# Substitutions in a minibinder against ferrous iron transport protein A

The starting design was a 92-residue minibinder aimed at ferrous iron transport protein A. All structures and binding outcomes here are predictions from modelling, not measurements.

Target sequence: MPDRNNHMTLAELRNGMRADITAMNASDPGIIRLMTLGLVEGVAVEFRNAAIGGDPIEVSVFGASVSVRLDQARQIEVSPLEP

Starting design: NKLSELQTPVFDALGQVLINAAERMKGPKGEENAKEFLKIAAKIIKKMASDDEEMRKIVELFNSLAKEDVKLSEELVRKIAKDFIELVKSKQ

A model of the two together, with the target as the first chain:
């Protein structure tokens, strides 16, 4: 069965987008650090901006800004929320 | 029971999120956010540690405190967070 269809990660968030975190790779210490900042399964995040070159990105979680490198953002699965 | 190498960092992170939620209790949506965090934490703990009796009691406590008719205070959330953090440490 194909599993490449429409799989979205935090790395694909863009201006004006919000999403719910649906899964995270808890084996990566960088991901664990993000959890201490509020990025856990079930939480809504909103895209804020990206640095020059597109990496890292900044997202909002519960009103606080969190900077996430793309190689970590790709390990965080999300489900987009409607505008 | 002792927590695995995978469970410990996740549960430590949950404890820190709860401390942050307590610090934000006076801010906008502070109580609502704290209750949402309690429900999220309960789901994660249940998923990862359902075979631990003490953690099952924590899941029940978090869910009961997250109910709409329960009033949370900053002091209560901070105590819950500290008690949880100490419990996690005791299982390392």
């Amino acid at each position: 069965m194909p599993d490449r269809n429409n799989h979205m990660t935090l790395a694909e968030l863009r201006n004006g987008m919000r999403a719910d975190i649906t899964a995270m790779n808890a084996s990566d210490p960088g991901i664990i650090r993000l959890m201490t900042l509020g990025l856990v399964e079930g939480v809504a995040v909103e895209f804020r901006n990206a640095a020059i070159g597109g990496d890292p990105i900044e997202v909002s979680v519960f009103g606080a800004s969190v900077s996430v490198r793309l190689d970590q953002a790709r390990q965080i699965e999300v489900s987009p929320l409607e505008p | 029971n002792k927590l695995s190498e995978l469970q410990t960092p996740v549960f430590d992170a949950l404890g820190q999120v709860l401390i942050n939620a307590a610090e934000r209790m006076k801010g906008p949506k502070g109580e609502e956010n704290a209750k949402e965090f309690l429900k999220i934490a309960a789901k994660i703990i249940k998923k990862m540690a359902s075979d631990d009796e003490e953690m099952r009691k924590i899941v029940e406590l978090f869910n009961s405190l997250a109910k709409e008719d329960v009033k949370l205070s900053e002091e209560l959330v901070r105590k819950i967070a500290k008690d949880f953090i100490e419990l996690v440490k005791s299982k390392q």

The binder sat on the target mainly through two helices. On helix 1, P9, V10, A13, Q16 and V17 lay along the target helix carrying I32, M35 and T36. On helix 2, N33, E36 and F37 gathered around target F62, I40 and I44 covered the target stretch from V40 to V43, and K47 formed a salt bridge with target E41.

Each trial modified the running best, initially the starting design, and was compared with it.

## Trial 1: R24E

Binder R24, on helix 1, only grazed target A64, and glutamate reversed its charge. All told, the R24E variant was predicted to bind more weakly. It had no reliable pose, and the faint original contact does little to explain the loss.

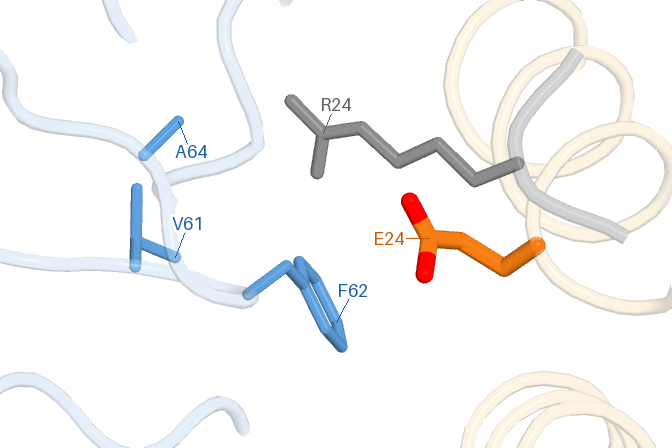
R24E near target V61, F62 and A64, with the old side chain gray, the new one orange and target residues blue. These views use one predicted model apiece and draw its polar contacts as dashes; only those that persist from model to model count as bonds in the text.

## Trial 2: A13N

Binder A13, on helix 1, nestled against target M35 and T36. Substituting asparagine reduced predicted binding relative to the running best. The variant could not be placed with confidence. A larger, polar side chain probably fitted poorly where a methyl group had met the target helix.

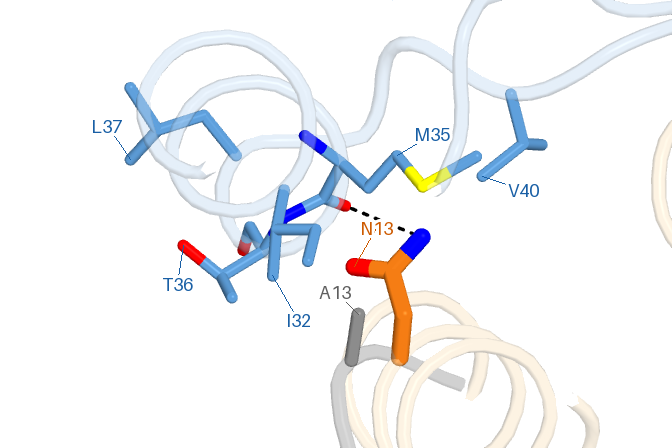
A13N near target I32, M35, T36, L37 and V40.

## Trial 3: N20D

Binder N20, on helix 1, brushed target T36. In the modelling, N20D appeared to compromise binding, and the pose became uncertain. Aspartate keeps asparagine's shape but trades a hydrogen-bond donor for a negative charge, either of which may have mattered beside T36.

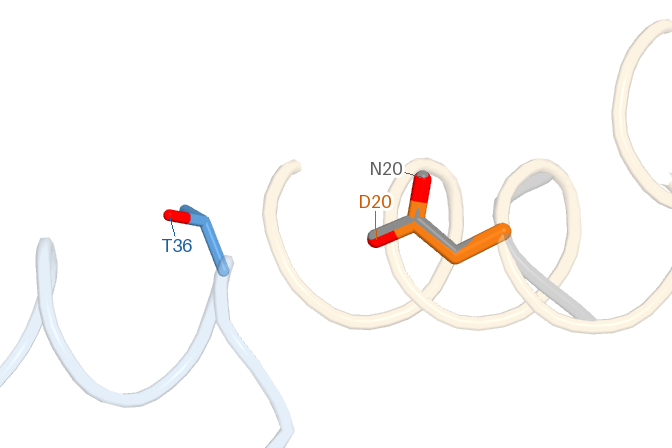
N20D beside target T36, with the variant overlaid on the earlier design's pose.

## Trial 4: A13S

Serine added just a hydroxyl to binder A13, which lay against target M35 and T36. The variant was predicted to bind more weakly, with no dependable pose. Together with A13N, this suggested that even modest added bulk or polarity was unwelcome here.

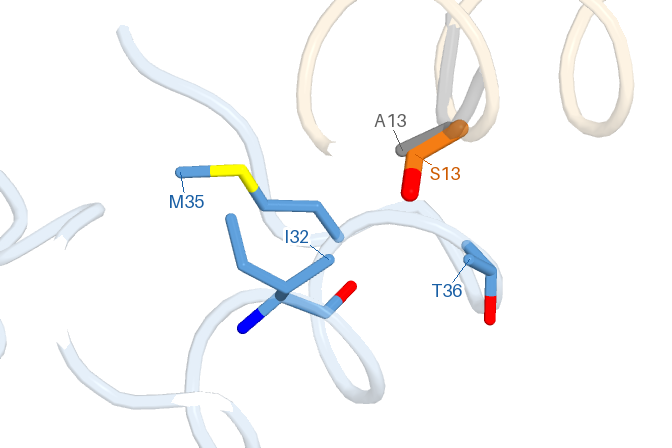
A13S near target I32, M35 and T36, overlaid on the earlier design's pose.

## Trial 5: I40L

Binder I40, on helix 2, rested on the target strand at G42 and V43. The effect of leucine was to reduce predicted binding, leaving the placement unclear. Both residues are hydrophobic and equal in size, so isoleucine's branching near the backbone may have fitted this surface better.

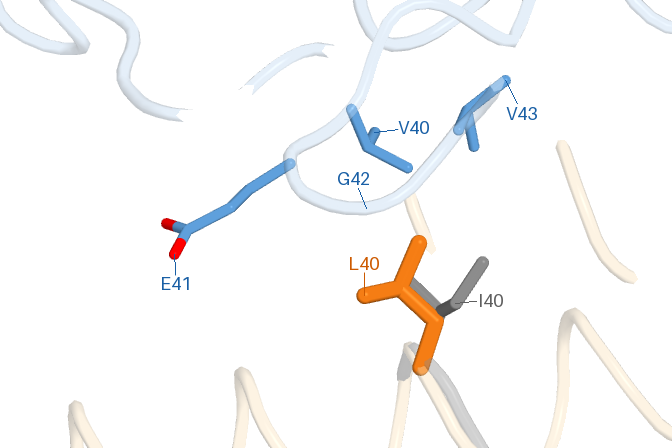
I40L near target V40, E41, G42 and V43, overlaid on the earlier design's pose.

## Trial 6: R24A

Alanine cut back binder R24, which lightly touched target A64. R24A appeared to compromise predicted binding, and no convincing pose emerged. Since glutamate had also lost ground, arginine's reach or positive charge seemed useful in itself.

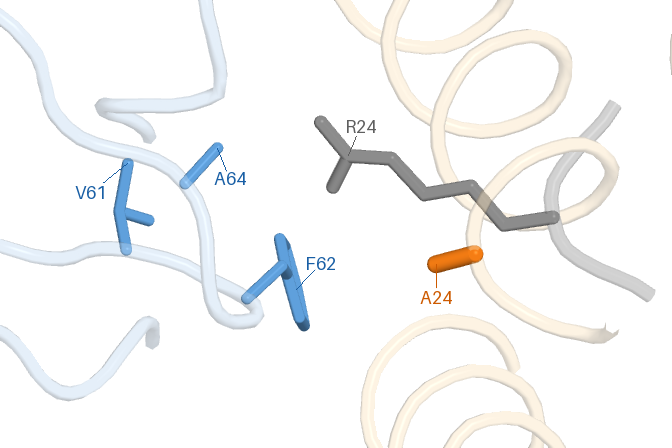
R24A near target V61, F62 and A64.

## Trial 7: L6F

Binder L6, in the loop before helix 1, leaned on A26 in a target loop. Overall, the L6F variant was predicted to bind more weakly. Its pose was unresolved, perhaps because a rigid aromatic ring was hard to accommodate between the loops.

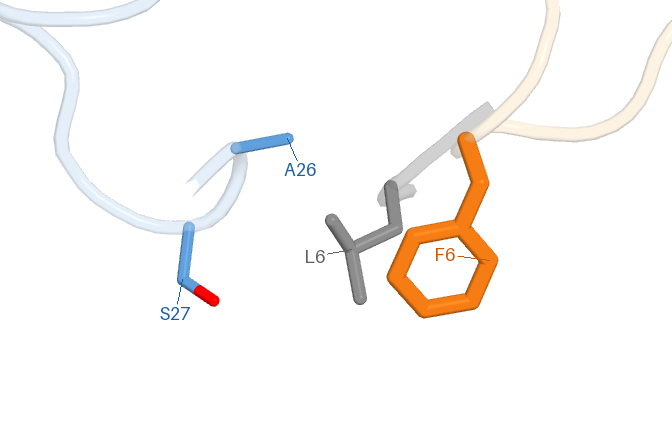
L6F near target A26 and S27.

## Trial 8: Q16L

Binder Q16, on helix 1, lay against target T36. Replacing it with leucine lowered computed binding and left no trustworthy pose. Threonine carries a hydroxyl as well as a methyl group, so flexible, polar glutamine may have been the better neighbour.

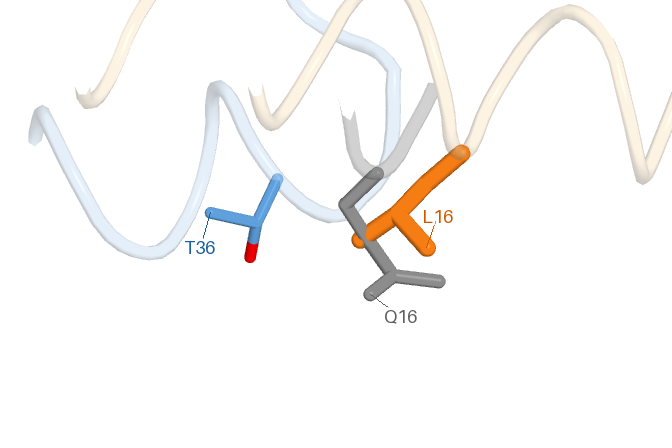
Q16L beside target T36.

## Trial 9: L6F/I40L

This trial changed both binder L6, against target A26, and binder I40, against target G42 and V43. The pair appeared to weaken predicted binding, again without a secure placement. Each substitution had been unfavorable alone, and combining them brought no rescue.

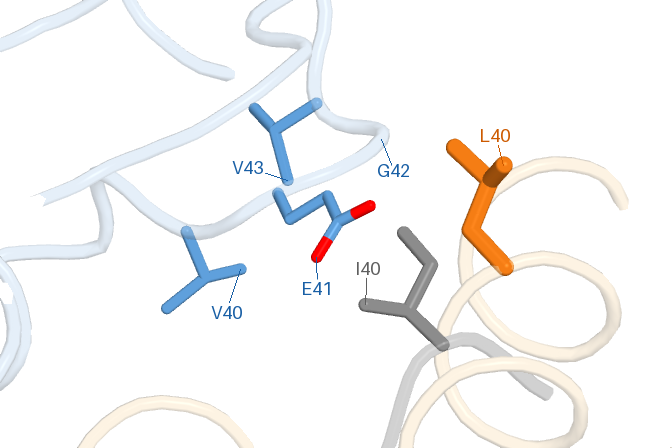
The I40L substitution near target V40, E41, G42 and V43.

## Trial 10: L6E

Glutamate put a negative charge at binder L6, which touched target A26. All told, the L6E variant was predicted to bind more strongly, and it became the running best. E6 made no lasting contact with the target, so the contacts do not explain the gain. Given the L6F result, this position may be better polar and solvent-facing than hydrophobic.

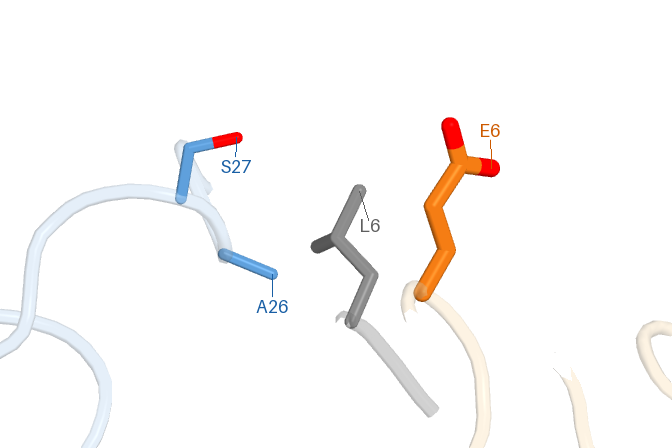
L6E near target A26 and S27.

## Trial 11: F37K

Binder F37, on helix 2, pressed against target F62. Lysine sharply reduced predicted binding relative to the running best, and the model could not settle on a pose. The substitution probably removed important aromatic packing while bringing a charge to a nonpolar patch.

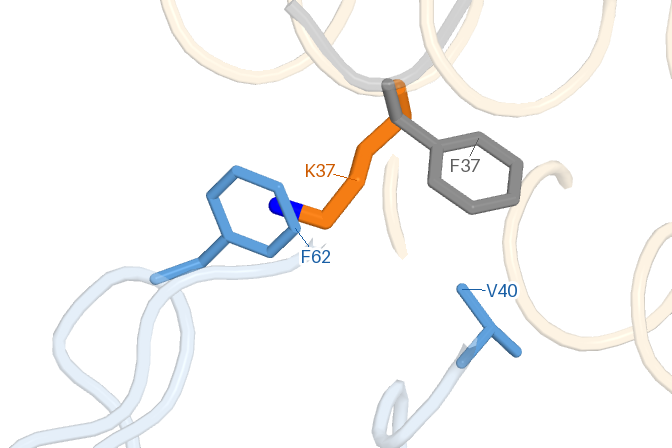
F37K near target V40 and F62, overlaid on the earlier design's pose.

## Trial 12: I44S

Binder I44, on helix 2, covered V40 in a target loop. In the modelling, I44S appeared to compromise binding severely. No reliable pose remained, probably because small, polar serine could not supply the hydrophobic bulk this spot needed.

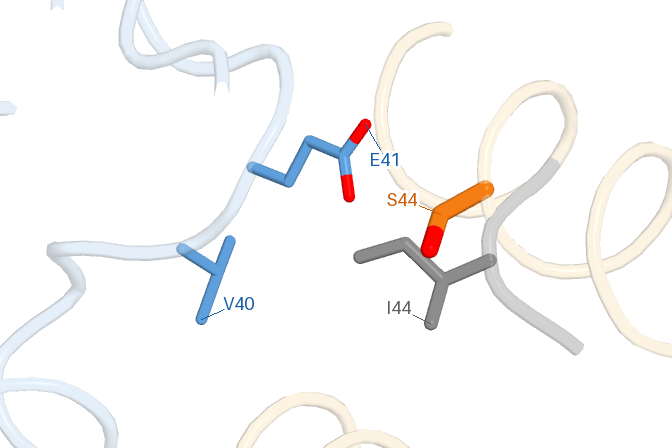
I44S near target V40 and E41.

## Trial 13: V17A

Binder V17, on helix 1, touched target T36 and G38 in the running best. The V17A variant was predicted to bind far more strongly and was carried forward alongside L6E.

A17 kept the contact with T36 but not G38. Binder N20 gained a hydrogen bond to the backbone of target T36, while binder A13 lost its contact with that residue. The smaller side chain probably let helix 1 settle into a position that allowed this bond.

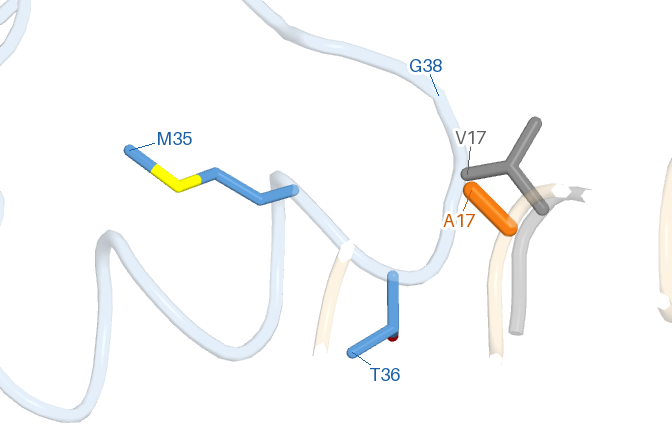
V17A near target M35, T36 and G38.

## Trial 14: D12L/A21L

Neither binder D12 nor binder A21, both on helix 1, made consistent contact with the target. Changing both to leucine improved predicted binding, and this variant became the running best.

L21 reached target F62, while L12 still had no regular partner. Binder R24 gained a hydrogen bond to the backbone of F62, and binder A13 regained its contact with target T36. Extra hydrophobic cover on F62 is a plausible explanation, but neither substitution was tried alone, so the credit belongs to the pair.

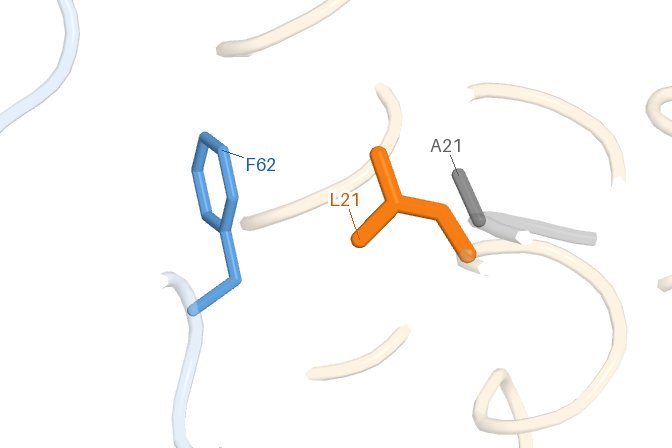
The A21L substitution beside target F62.

## Trial 15: I44L

Leucine rearranged the branching of binder I44, which rested on target V40. I44L appeared roughly neutral for predicted binding, and the running best stayed unchanged. L44 gave up the V40 contact and only skimmed target E41. Set beside I44S, this suggested that hydrophobic bulk mattered more than that exact contact.

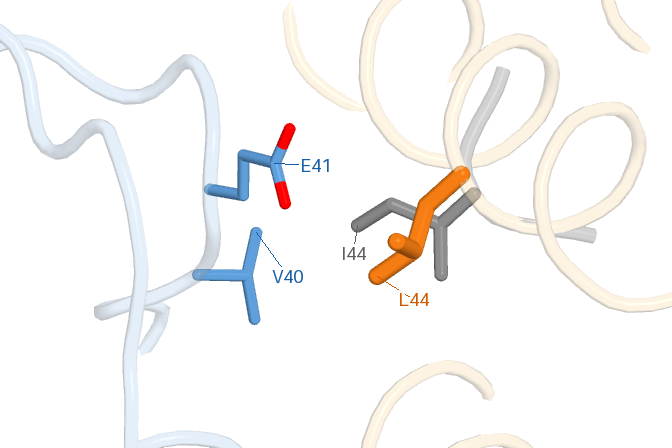
I44L near target V40 and E41.

## Trial 16: P9V/F37S

Binder P9, on helix 1, sat against target I32, while binder F37 now touched both target V40 and F62. Taken together, P9V/F37S was predicted to bind far more weakly, with no credible pose, and was not kept. Losing the aromatic ring would fit the F37K result, but neither substitution was isolated, and P9V may also have contributed.

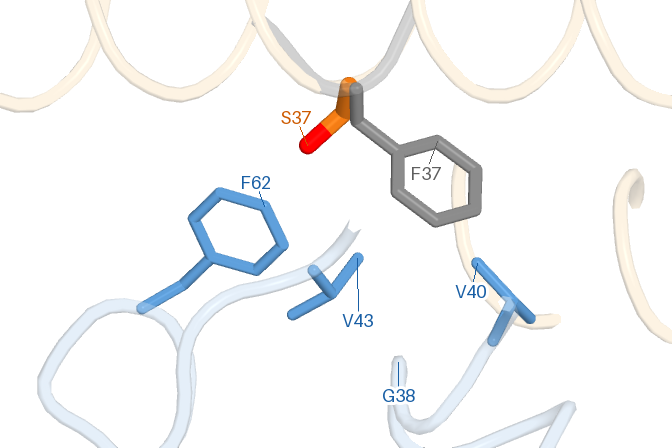
The F37S substitution near target G38, V40, V43 and F62, overlaid on the earlier design's pose.

## The overall best design

The best design carried L6E/D12L/V17A/A21L. It was predicted to bind far more strongly than the starting design, with a confidently modelled interface.

Final design: NKLSEEQTPVFLALGQALINLAERMKGPKGEENAKEFLKIAAKIIKKMASDDEEMRKIVELFNSLAKEDVKLSEELVRKIAKDFIELVKSKQ

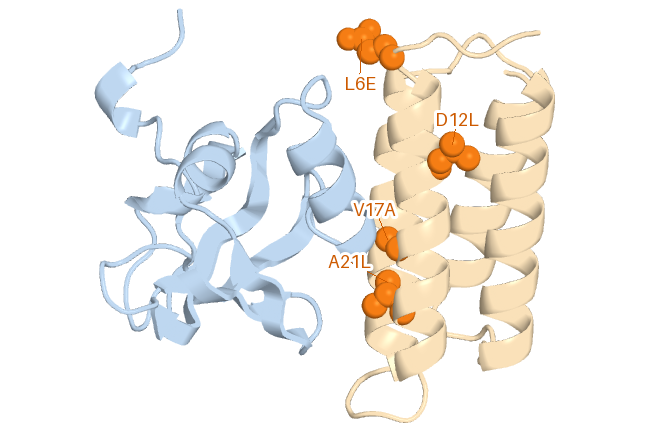
The whole final complex, with the target pale blue, the binder pale orange and side chains that differ from the start as orange spheres.

## What this target wants from a binder

Against the target helix at M35 and T36, the predictions favor small nonpolar side chains, with alanine at binder positions 13 and 17. They also favor keeping Q16 beside target T36, and N20, whose amide can donate a hydrogen bond to that residue's backbone.

Around target F62, they favor aromatic F37 and long, positive R24, which can reach the target backbone. Leucine at binder position 21 adds cover there, though it was assessed only with D12L. Along target V40 to V43, they favor isoleucine at binder position 40 and either isoleucine or leucine at 44.

Binder P9 and V10 on the target helix, N33 and E36 on target F62, and the salt bridge from K47 to target E41 complete the modelled interface, though none was varied alone. Binder position 6 seems to need no target contact, and glutamate was preferred there.

The predictions argue against polar residues at binder positions 13, 37 and 44, negative charge at 20 or 24, truncation of R24, leucine at 16 or 40, and phenylalanine at 6. Overall, they favor small side chains along the target helix, larger hydrophobic ones over target F62 and V40, and hydrogen-bond donors within reach of the target backbone.